The target is the energy transducer TonB from Xanthomonadales.

Target sequence: MKRLVIPICMLAATNAAAAINPNILAVQPDQLTHYWVMTNTSLNVDVPNSGVNLSKPTCSAVTYMIGSDGVPRDIVVRRTIPAGDLTTVAASAVKDMRYVAGAENAAHQPVFTYLVIPFNLPADPAERKAITDACVLKDFPQGYR

Starting minibinder sequence: SGEPVRLEATAVSPAEARRIAAFDPFAIFLRLEGPDGSTVVFVFKAPEDMKERQREIEERQRR

A model of the two together, with the target as the first chain:
């Protein structure tokens, strides 16, 4: 009898290779300032020359990590509604953010988080809420790692 | 097909953002909200020369 040596190894090699930082703490947006506080009074943004939908009321959801140095990385725009060049503006805005550790974060804990960035919101509160809510990532962090 | 323009968005209060919006059709606003409920609005202006810059790029590609 021999055992089926099986190329079992081949099956095992296909998964999880992307899980580089399984220990990165995920933090909901409303808890972020316990860990990291944004310091910016200005943001450098990149605006495509095509200028698609720049003036439209829009939301964008952007996931990113904040490293122990307070610098965003691994920036991914998950939604932009309506679609357009505010996707690029949102990504570049997050890339330019700089954080300092909150008073409760002496360890400079790196975090994974997201922002909802509303653009050009109308005055009506119900419309503002409808636009913003469309970009809430209800299943964060699951599926975004 | 042109390169993006790098612009500076500056922080303003929500009240100042409303004032600017009443007078500047080229102003673009993005709103950030802290967990304590405070709001910061950043504003930049869409480049007025965006069409001309795109035309210049196309001319350099020549025909």
């Amino acid at each position: 009898m021999k055992r089926l040596v099986i190329p079992i190894c081949m099956l095992a090699a296909t998964n999880a290779a992307a899980a580089i930082n399984p220990n990165i703490l995920a933090v909901q947006p409303d808890q972020l300032t316990h860990y990291w506080v944004m310091t910016n009074t200005s943001l450098n943004v990149d605006v495509p020359n095509s200028g698609v939908n720049l003036s439209k009321p829009t939301c964008s959801a952007v996931t990113y990590m904040i490293g122990s140095d307070g610098v965003p990385r691994d920036i991914v725009v998950r939604r932009t509604i309506p679609a357009g060049d505010l996707t690029t503006v949102a990504a570049s805005a997050v890339k330019d953010m700089r954080y300092v550790a909150g008073a409760e974060n002496a360890a400079h804990q790196p975090v994974f988080t997201y922002l909802v960035i509303p653009f050009n919101l109308p005055a009506d509160p119900a419309e503002r809420k409808a636009i913003t809510d469309a970009c809430v990532l209800k299943d964060f962090p699951q599926g975004y790692r | 097909s042109g390169e993006p323009v790098r612009l500076e968005a500056t922080a303003v209060s929500p009240a100042e953002a409303r004032r600017i919006a009443a007078f500047d059709p080229f102003a673009i606003f993005l709103r950030l909200e802290g967990p304590d409920g405070s709001t910061v609005v950043f504003v930049f202006k869409a480049p007025e020369d965006m069409k001309e810059r795109q035309r210049e790029i196309e001319e350099r590609q020549r025909r």

Every structure and every change in binding described here is computed, and none is measured.

Does R31K make this binder stickier to the target?

No, it is predicted to be about equally sticky. On the binder's second strand, lysine does what arginine does: it rests against the target's Pro118 and shares a backbone hydrogen bond with it. It also leaves a positive charge near the target's Arg128, so any repulsion there probably persists. The starting design remains the template, the best design so far, from which the next mutant is made.

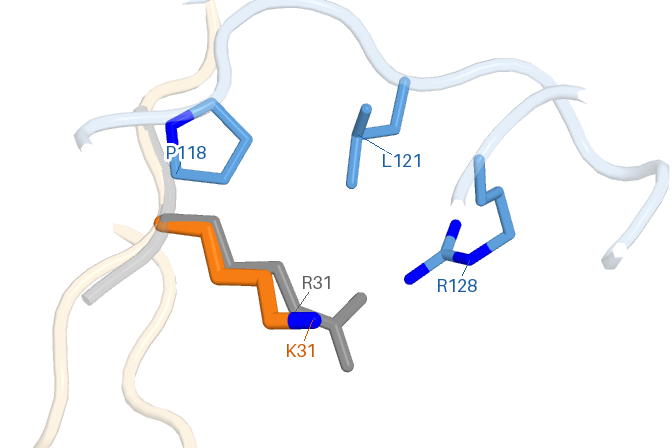
R31K beside the target's Pro118, Leu121 and Arg128, with the old side chain in gray, the new one in orange and target residues in blue. In every panel, a dashed line is a polar contact in that particular model; the discussion ignores those that don't recur across predictions.

Does F42S raise, lower or preserve binding to the target?

It lowers predicted binding sharply. The binder's Phe42, on the third strand, lies against the target's Met38, Thr41, Ser42 and Leu43. With a small, polar serine in its place, the binder cannot be placed reliably on the target. This template may depend on the ring's packing, although there are no trustworthy new contacts to compare. The substitution is dropped.

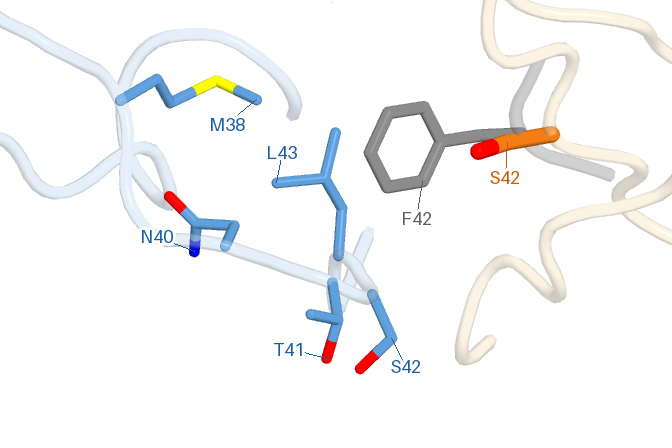
F42S with the target's Met38, Thr41, Ser42 and Leu43.

What does V5Q/F42T do to affinity for the target?

It greatly lowers the computed affinity. In the template, Val5 on the first strand pairs its backbone with the target's Val47, while Phe42 covers the patch around the target's Leu43. The mutant yields no dependable bound structure, and the damage cannot be assigned to either substitution alone. Neither is kept.

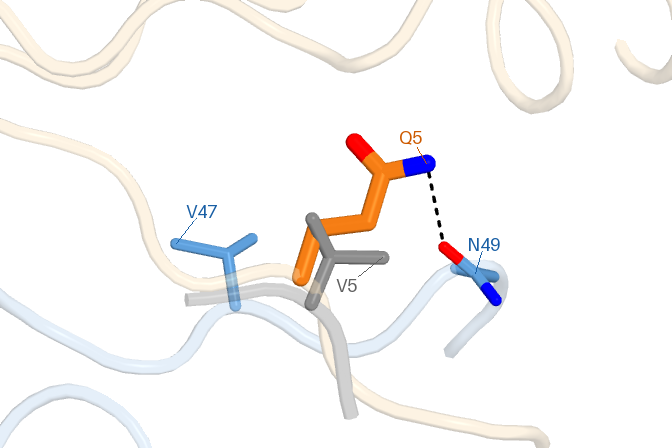
V5Q near the target's Val47 and Asn49.

Is it true that R31Y would impair recognition of the target?

Not true; recognition is predicted to improve. Tyrosine keeps the backbone hydrogen bond and packing with the target's Pro118, extends the packing to Phe119, Asn120 and Leu121, and hydrogen bonds to the Leu121 backbone. It also removes the positive charge beside the target's Arg128. A neutral ring with a polar tip plausibly suits this spot on both counts. This mutant becomes the template.

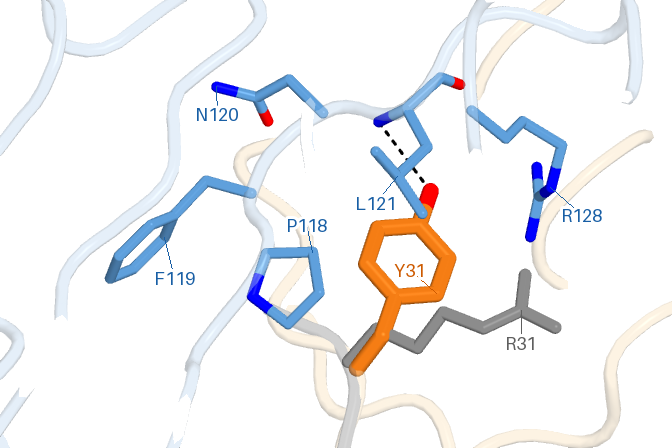
R31Y with the target's Pro118, Phe119, Asn120, Leu121 and Arg128.

Does the A11L mutant hold on to the target more tightly?

Seemingly not; its modelled grip stays similar. Like alanine, leucine at this first-strand position touches the target's Thr41 and pairs with its backbone, so the larger side chain finds no new partner. Elsewhere, the binder's Leu32 gains the target's Leu115, while the binder's Leu30 loses the target's Ile117. The template keeps Ala11.

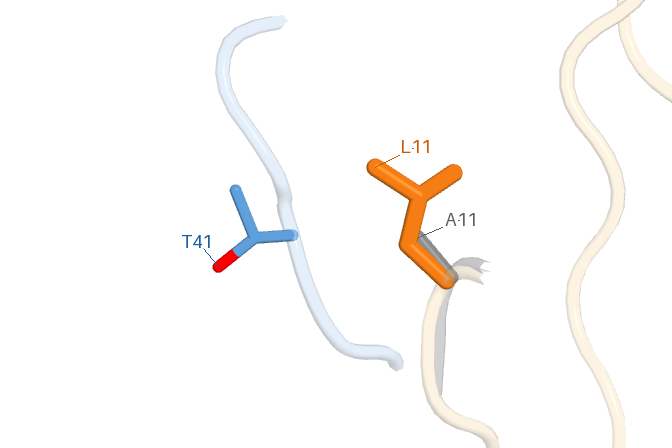
A11L next to the target's Thr41.

What's the binding verdict on L7F/A9I?

Unfavorable: weaker binding is predicted. Both first-strand positions keep their backbone bonds to the target. Phenylalanine meets the target's Val47 as leucine does, and isoleucine adds contact with its Leu43 and Val45. However, the binder's Ala11 loses its backbone bond to the target's Thr41, and the binder's Ile28 and Phe42 part from the target's Ser55 and Met38, respectively. The added bulk may nudge the binder out of position, though either substitution could be responsible. Both are discarded.

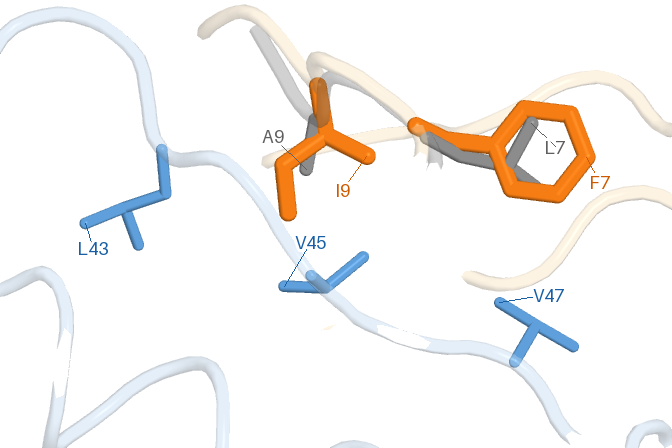
L7F/A9I along the target's Leu43, Val45 and Val47.

Does F29H/Y31W make the binder stickier?

No, it is expected to be about as sticky as the template. The binder's position 29 bonds to the target's Asn120 through its backbone, which histidine does as readily as phenylalanine. Tryptophan keeps the target's Pro118 and Leu121 and reaches Arg128, but gives up tyrosine's packing against Phe119 and Asn120 and its hydrogen bond to Leu121. Gains and losses may balance, and the template stands.

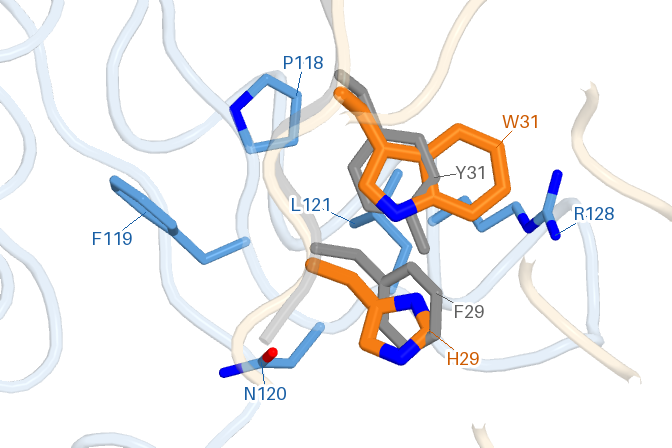
F29H/Y31W with the target's Pro118, Phe119, Asn120, Leu121 and Arg128.

Does F42T on its own raise, lower or preserve binding?

It preserves predicted binding. This is hard to explain from the contacts: threonine makes no lasting contact where phenylalanine covers a whole patch, and the binder's Leu32 and Pro35 also let go of the target's Met38 and Val37. The earlier V5Q/F42T mutant lacks Tyr31, so perhaps tyrosine now anchors the binder well enough to spare the ring, though V5Q clouds that comparison. Phe42 stays.

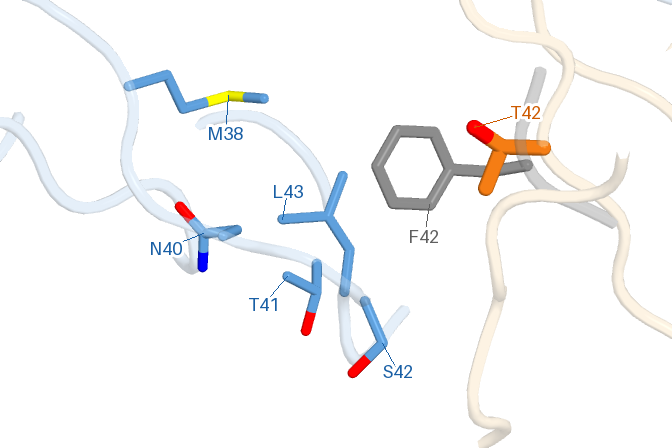
F42T facing the target's Met38, Thr41, Ser42 and Leu43.

What does F44M do to affinity?

It leaves the computed affinity essentially unchanged. The binder's Phe44, on the third strand, touches the target's Val45, Val47 and Val89, whereas methionine reaches only Val45. A nonpolar side chain without a ring appears to be enough among these valines. The substitution is not carried forward.

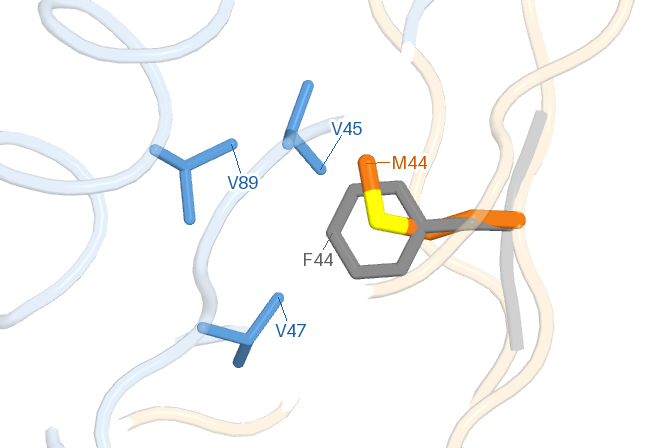
F44M among the target's Val45, Val47 and Val89.

Is it true that A9Q/M50I would impair recognition?

True, and the predicted loss is large. Glutamine retains alanine's backbone bond with the target's Leu43 but brings a longer, polar side chain to a hydrophobic stretch. On the binder's second helix, isoleucine keeps methionine's contact with the target's Val47 and loses Asn49. The binder's Leu32 and Phe42 also separate from the target's Ile117 and Met38. Crowding at position 9 is a plausible cause, but M50I may share the blame. The template is unchanged.

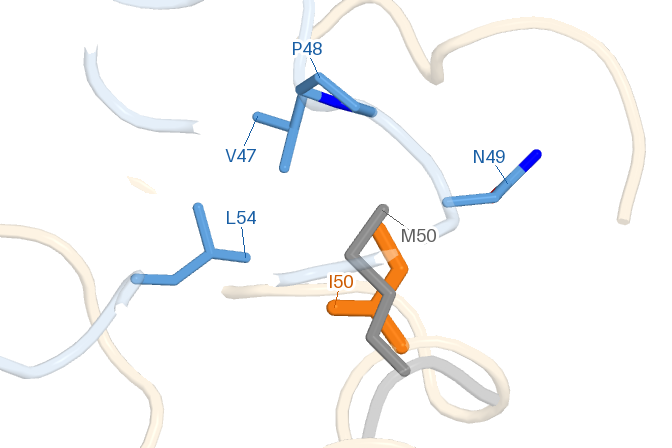
M50I near the target's Val47, Pro48, Asn49 and Leu54.

Does the F44I/A46L mutant hold on more tightly?

Seemingly yes; its modelled grip tightens. Isoleucine keeps only the target's Val45 from the valines that phenylalanine touches. In a binder loop, Leu46 just grazes the target's Val47, where alanine has no lasting contact. Farther along, the binder's Gln54 now settles against the target's Gly51 and hydrogen bonds to its backbone, although the binder's Tyr31 loses its bond to the target's Leu121. The pair may let the second helix sit better, but neither substitution can be credited alone. This mutant becomes the template.

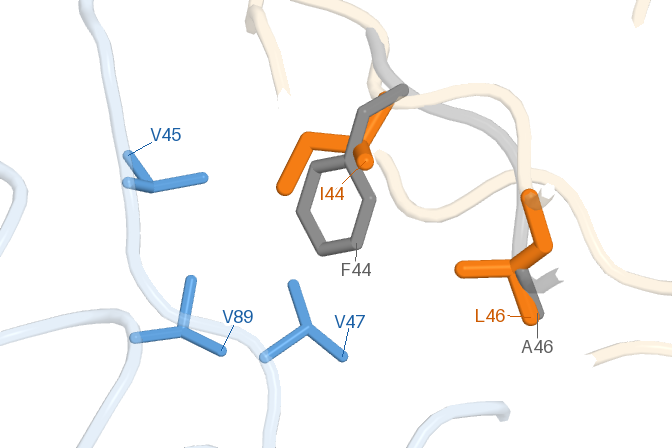
F44I/A46L with the target's Val45, Val47 and Val89.

What's the binding verdict on L30V/I57Q?

Indifferent: no real change is predicted. On the second strand, the shorter valine keeps leucine's contact with the target's Phe119 but falls short of Ile117. On the second helix, glutamine trades isoleucine's packing against the target's Gly51 for a light brush with Ser50, Gly51 and Val52. These small losses seem tolerable, but neither substitution is adopted.

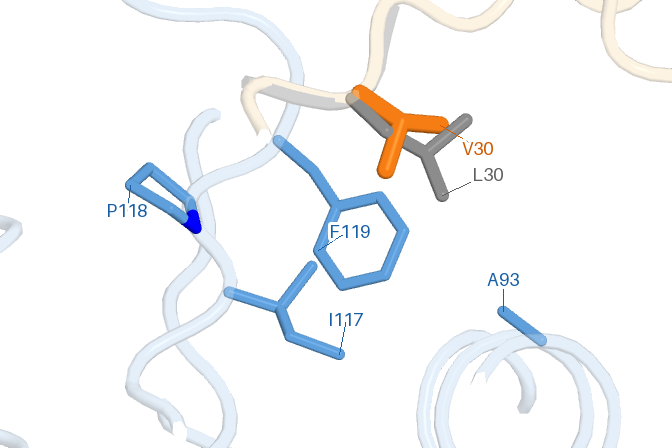
L30V beside the target's Ala93, Ile117, Pro118 and Phe119.

Does V5Y/A9H make the binder stickier?

No, it is predicted to be much less sticky. Both positions keep their backbone bonds, and tyrosine and histidine add contacts with the target's Asn49 and Val45, respectively. Yet the binder's Ala11, Leu32 and Phe42 lose their packing against the target's Thr41, Ile117 and Met38. Once again a larger residue at position 9 accompanies a setback, which suggests limited room there, though V5Y could contribute. Both are dropped.

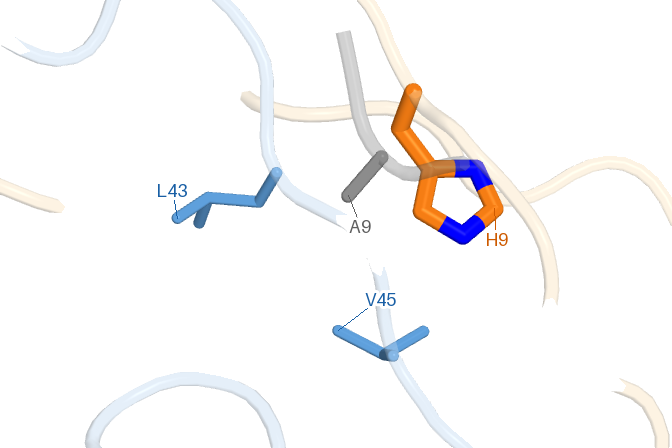
A9H next to the target's Leu43 and Val45.

Does E33L/R53H raise, lower or preserve binding?

It preserves the computed binding. The binder's Glu33, on the second strand, only skims the target's Pro29 and Met38, and leucine leans on the target's Thr33 instead. On the second helix, histidine takes over arginine's hydrogen bond to the backbone of the target's Asn49. These look like even exchanges, and the template stays as it is.

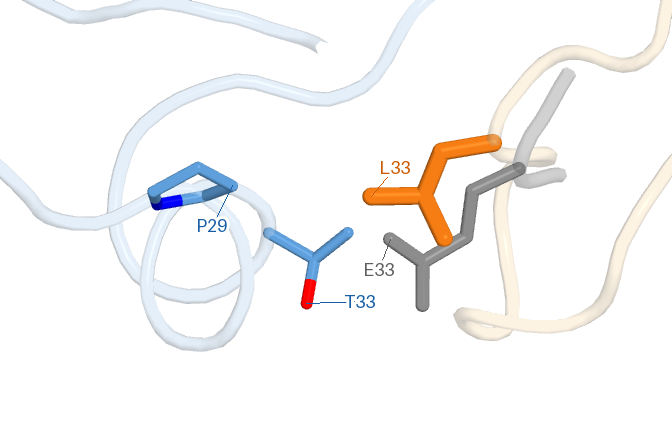
E33L near the target's Pro29 and Thr33.

What does E3T/P4L do to affinity?

It leaves predicted affinity about the same. Near the binder's N-terminus, threonine bonds to the target's Asn49 through its backbone, much as glutamate does. Leucine keeps proline's contact with the target's Asp46 and adds Pro48, but extra packing at this end of the strand apparently counts for little. Neither is retained.

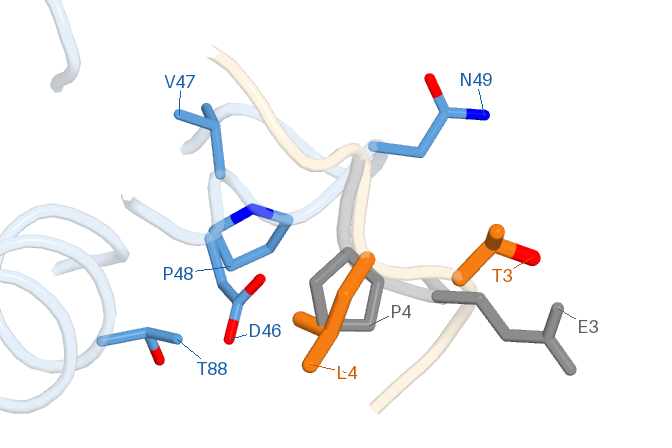
E3T/P4L with the target's Asp46, Val47, Pro48 and Asn49.

Is it true that P4Y/V5Q would impair recognition?

Not true; recognition is expected to stay steady. Tyrosine replaces proline against the target's Asp46, and glutamine maintains valine's backbone pairing with the target's Val47, a bond that needs no particular side chain. The binder's Glu3 loses its bond to the target's Asn49, and the binder's Gln54 its packing against the target's Gly51, at no evident cost. The template does not change.

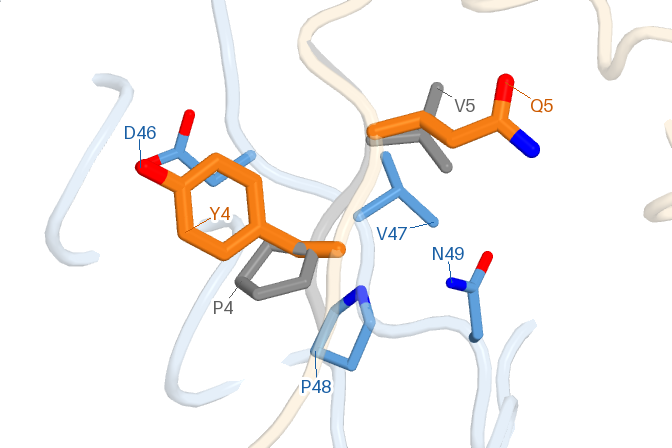
P4Y/V5Q along the target's Asp46, Val47, Pro48 and Asn49.

Does the S1K/F42L mutant hold on more tightly?

Seemingly not; its modelled grip stays similar. The binder's first residue hardly reaches the target as either serine or lysine. Leucine keeps only the target's Leu43 from phenylalanine's patch, and the binder's Ala11 loses its hold on the target's Thr41. In possible compensation, the binder's Ala9 now packs against the target's Leu43, and its Tyr31 regains the hydrogen bond to the target's Leu121. The mutant is not adopted.

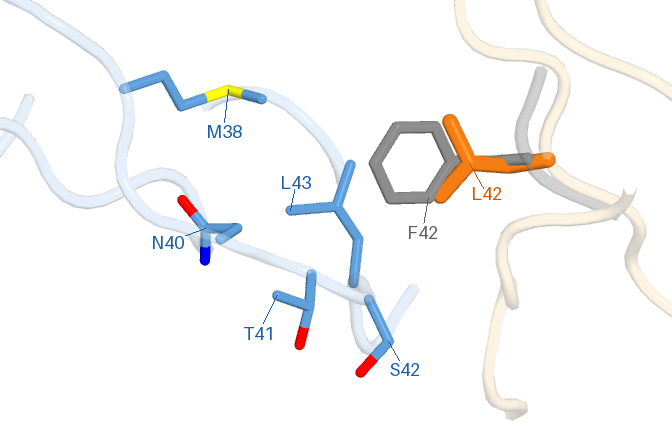
F42L with the target's Met38, Thr41, Ser42 and Leu43.

Which design comes out best overall?

The template carrying R31Y/F44I/A46L does, with far better predicted binding than the starting design and a confidently modelled interface.

Its sequence: SGEPVRLEATAVSPAEARRIAAFDPFAIFLYLEGPDGSTVVFVIKLPEDMKERQREIEERQRR

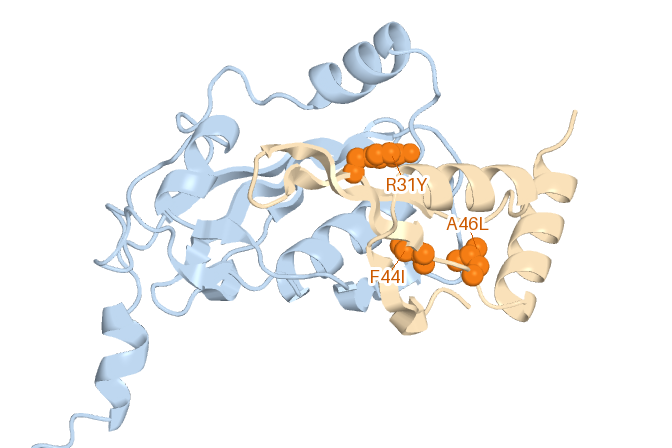
The whole final complex, with the target in pale blue, the binder in pale orange and the R31Y/F44I/A46L side chains as orange spheres.

What does this target want from a binder?

The predictions favor backbone pairing along two stretches of the target. Binder positions 5, 7, 9 and 11 pair with the target's Val47, Val45, Leu43 and Thr41, and positions 29 and 31 with its Asn120 and Pro118. At binder position 31, they favor a neutral aromatic residue over a positive charge near the target's Arg128: tyrosine has the direct evidence, and tryptophan fares similarly alongside F29H.

They also favor nonpolar side chains against the target's hydrophobic strands, with the binder's Ile44 and Leu46 preferred as a pair and its Leu30 and Leu32 covering the target's Ile117. The best design holds the target's Asn49 and Gly51 through its own Arg53 and Gln54. Its Arg6 forms salt bridges with the target's Asp46 and Asp96, although no mutant tests their worth.

The main thing to avoid appears to be bulk at binder position 9, since every mutant that replaces this alanine loses predicted binding, albeit always with a second substitution. Phenylalanine is the cautious choice at binder position 42, where serine is very costly in the starting design, although threonine and leucine are tolerated in templates carrying Tyr31. Changes tried at binder positions 1, 3, 4 and 11 make little predicted difference.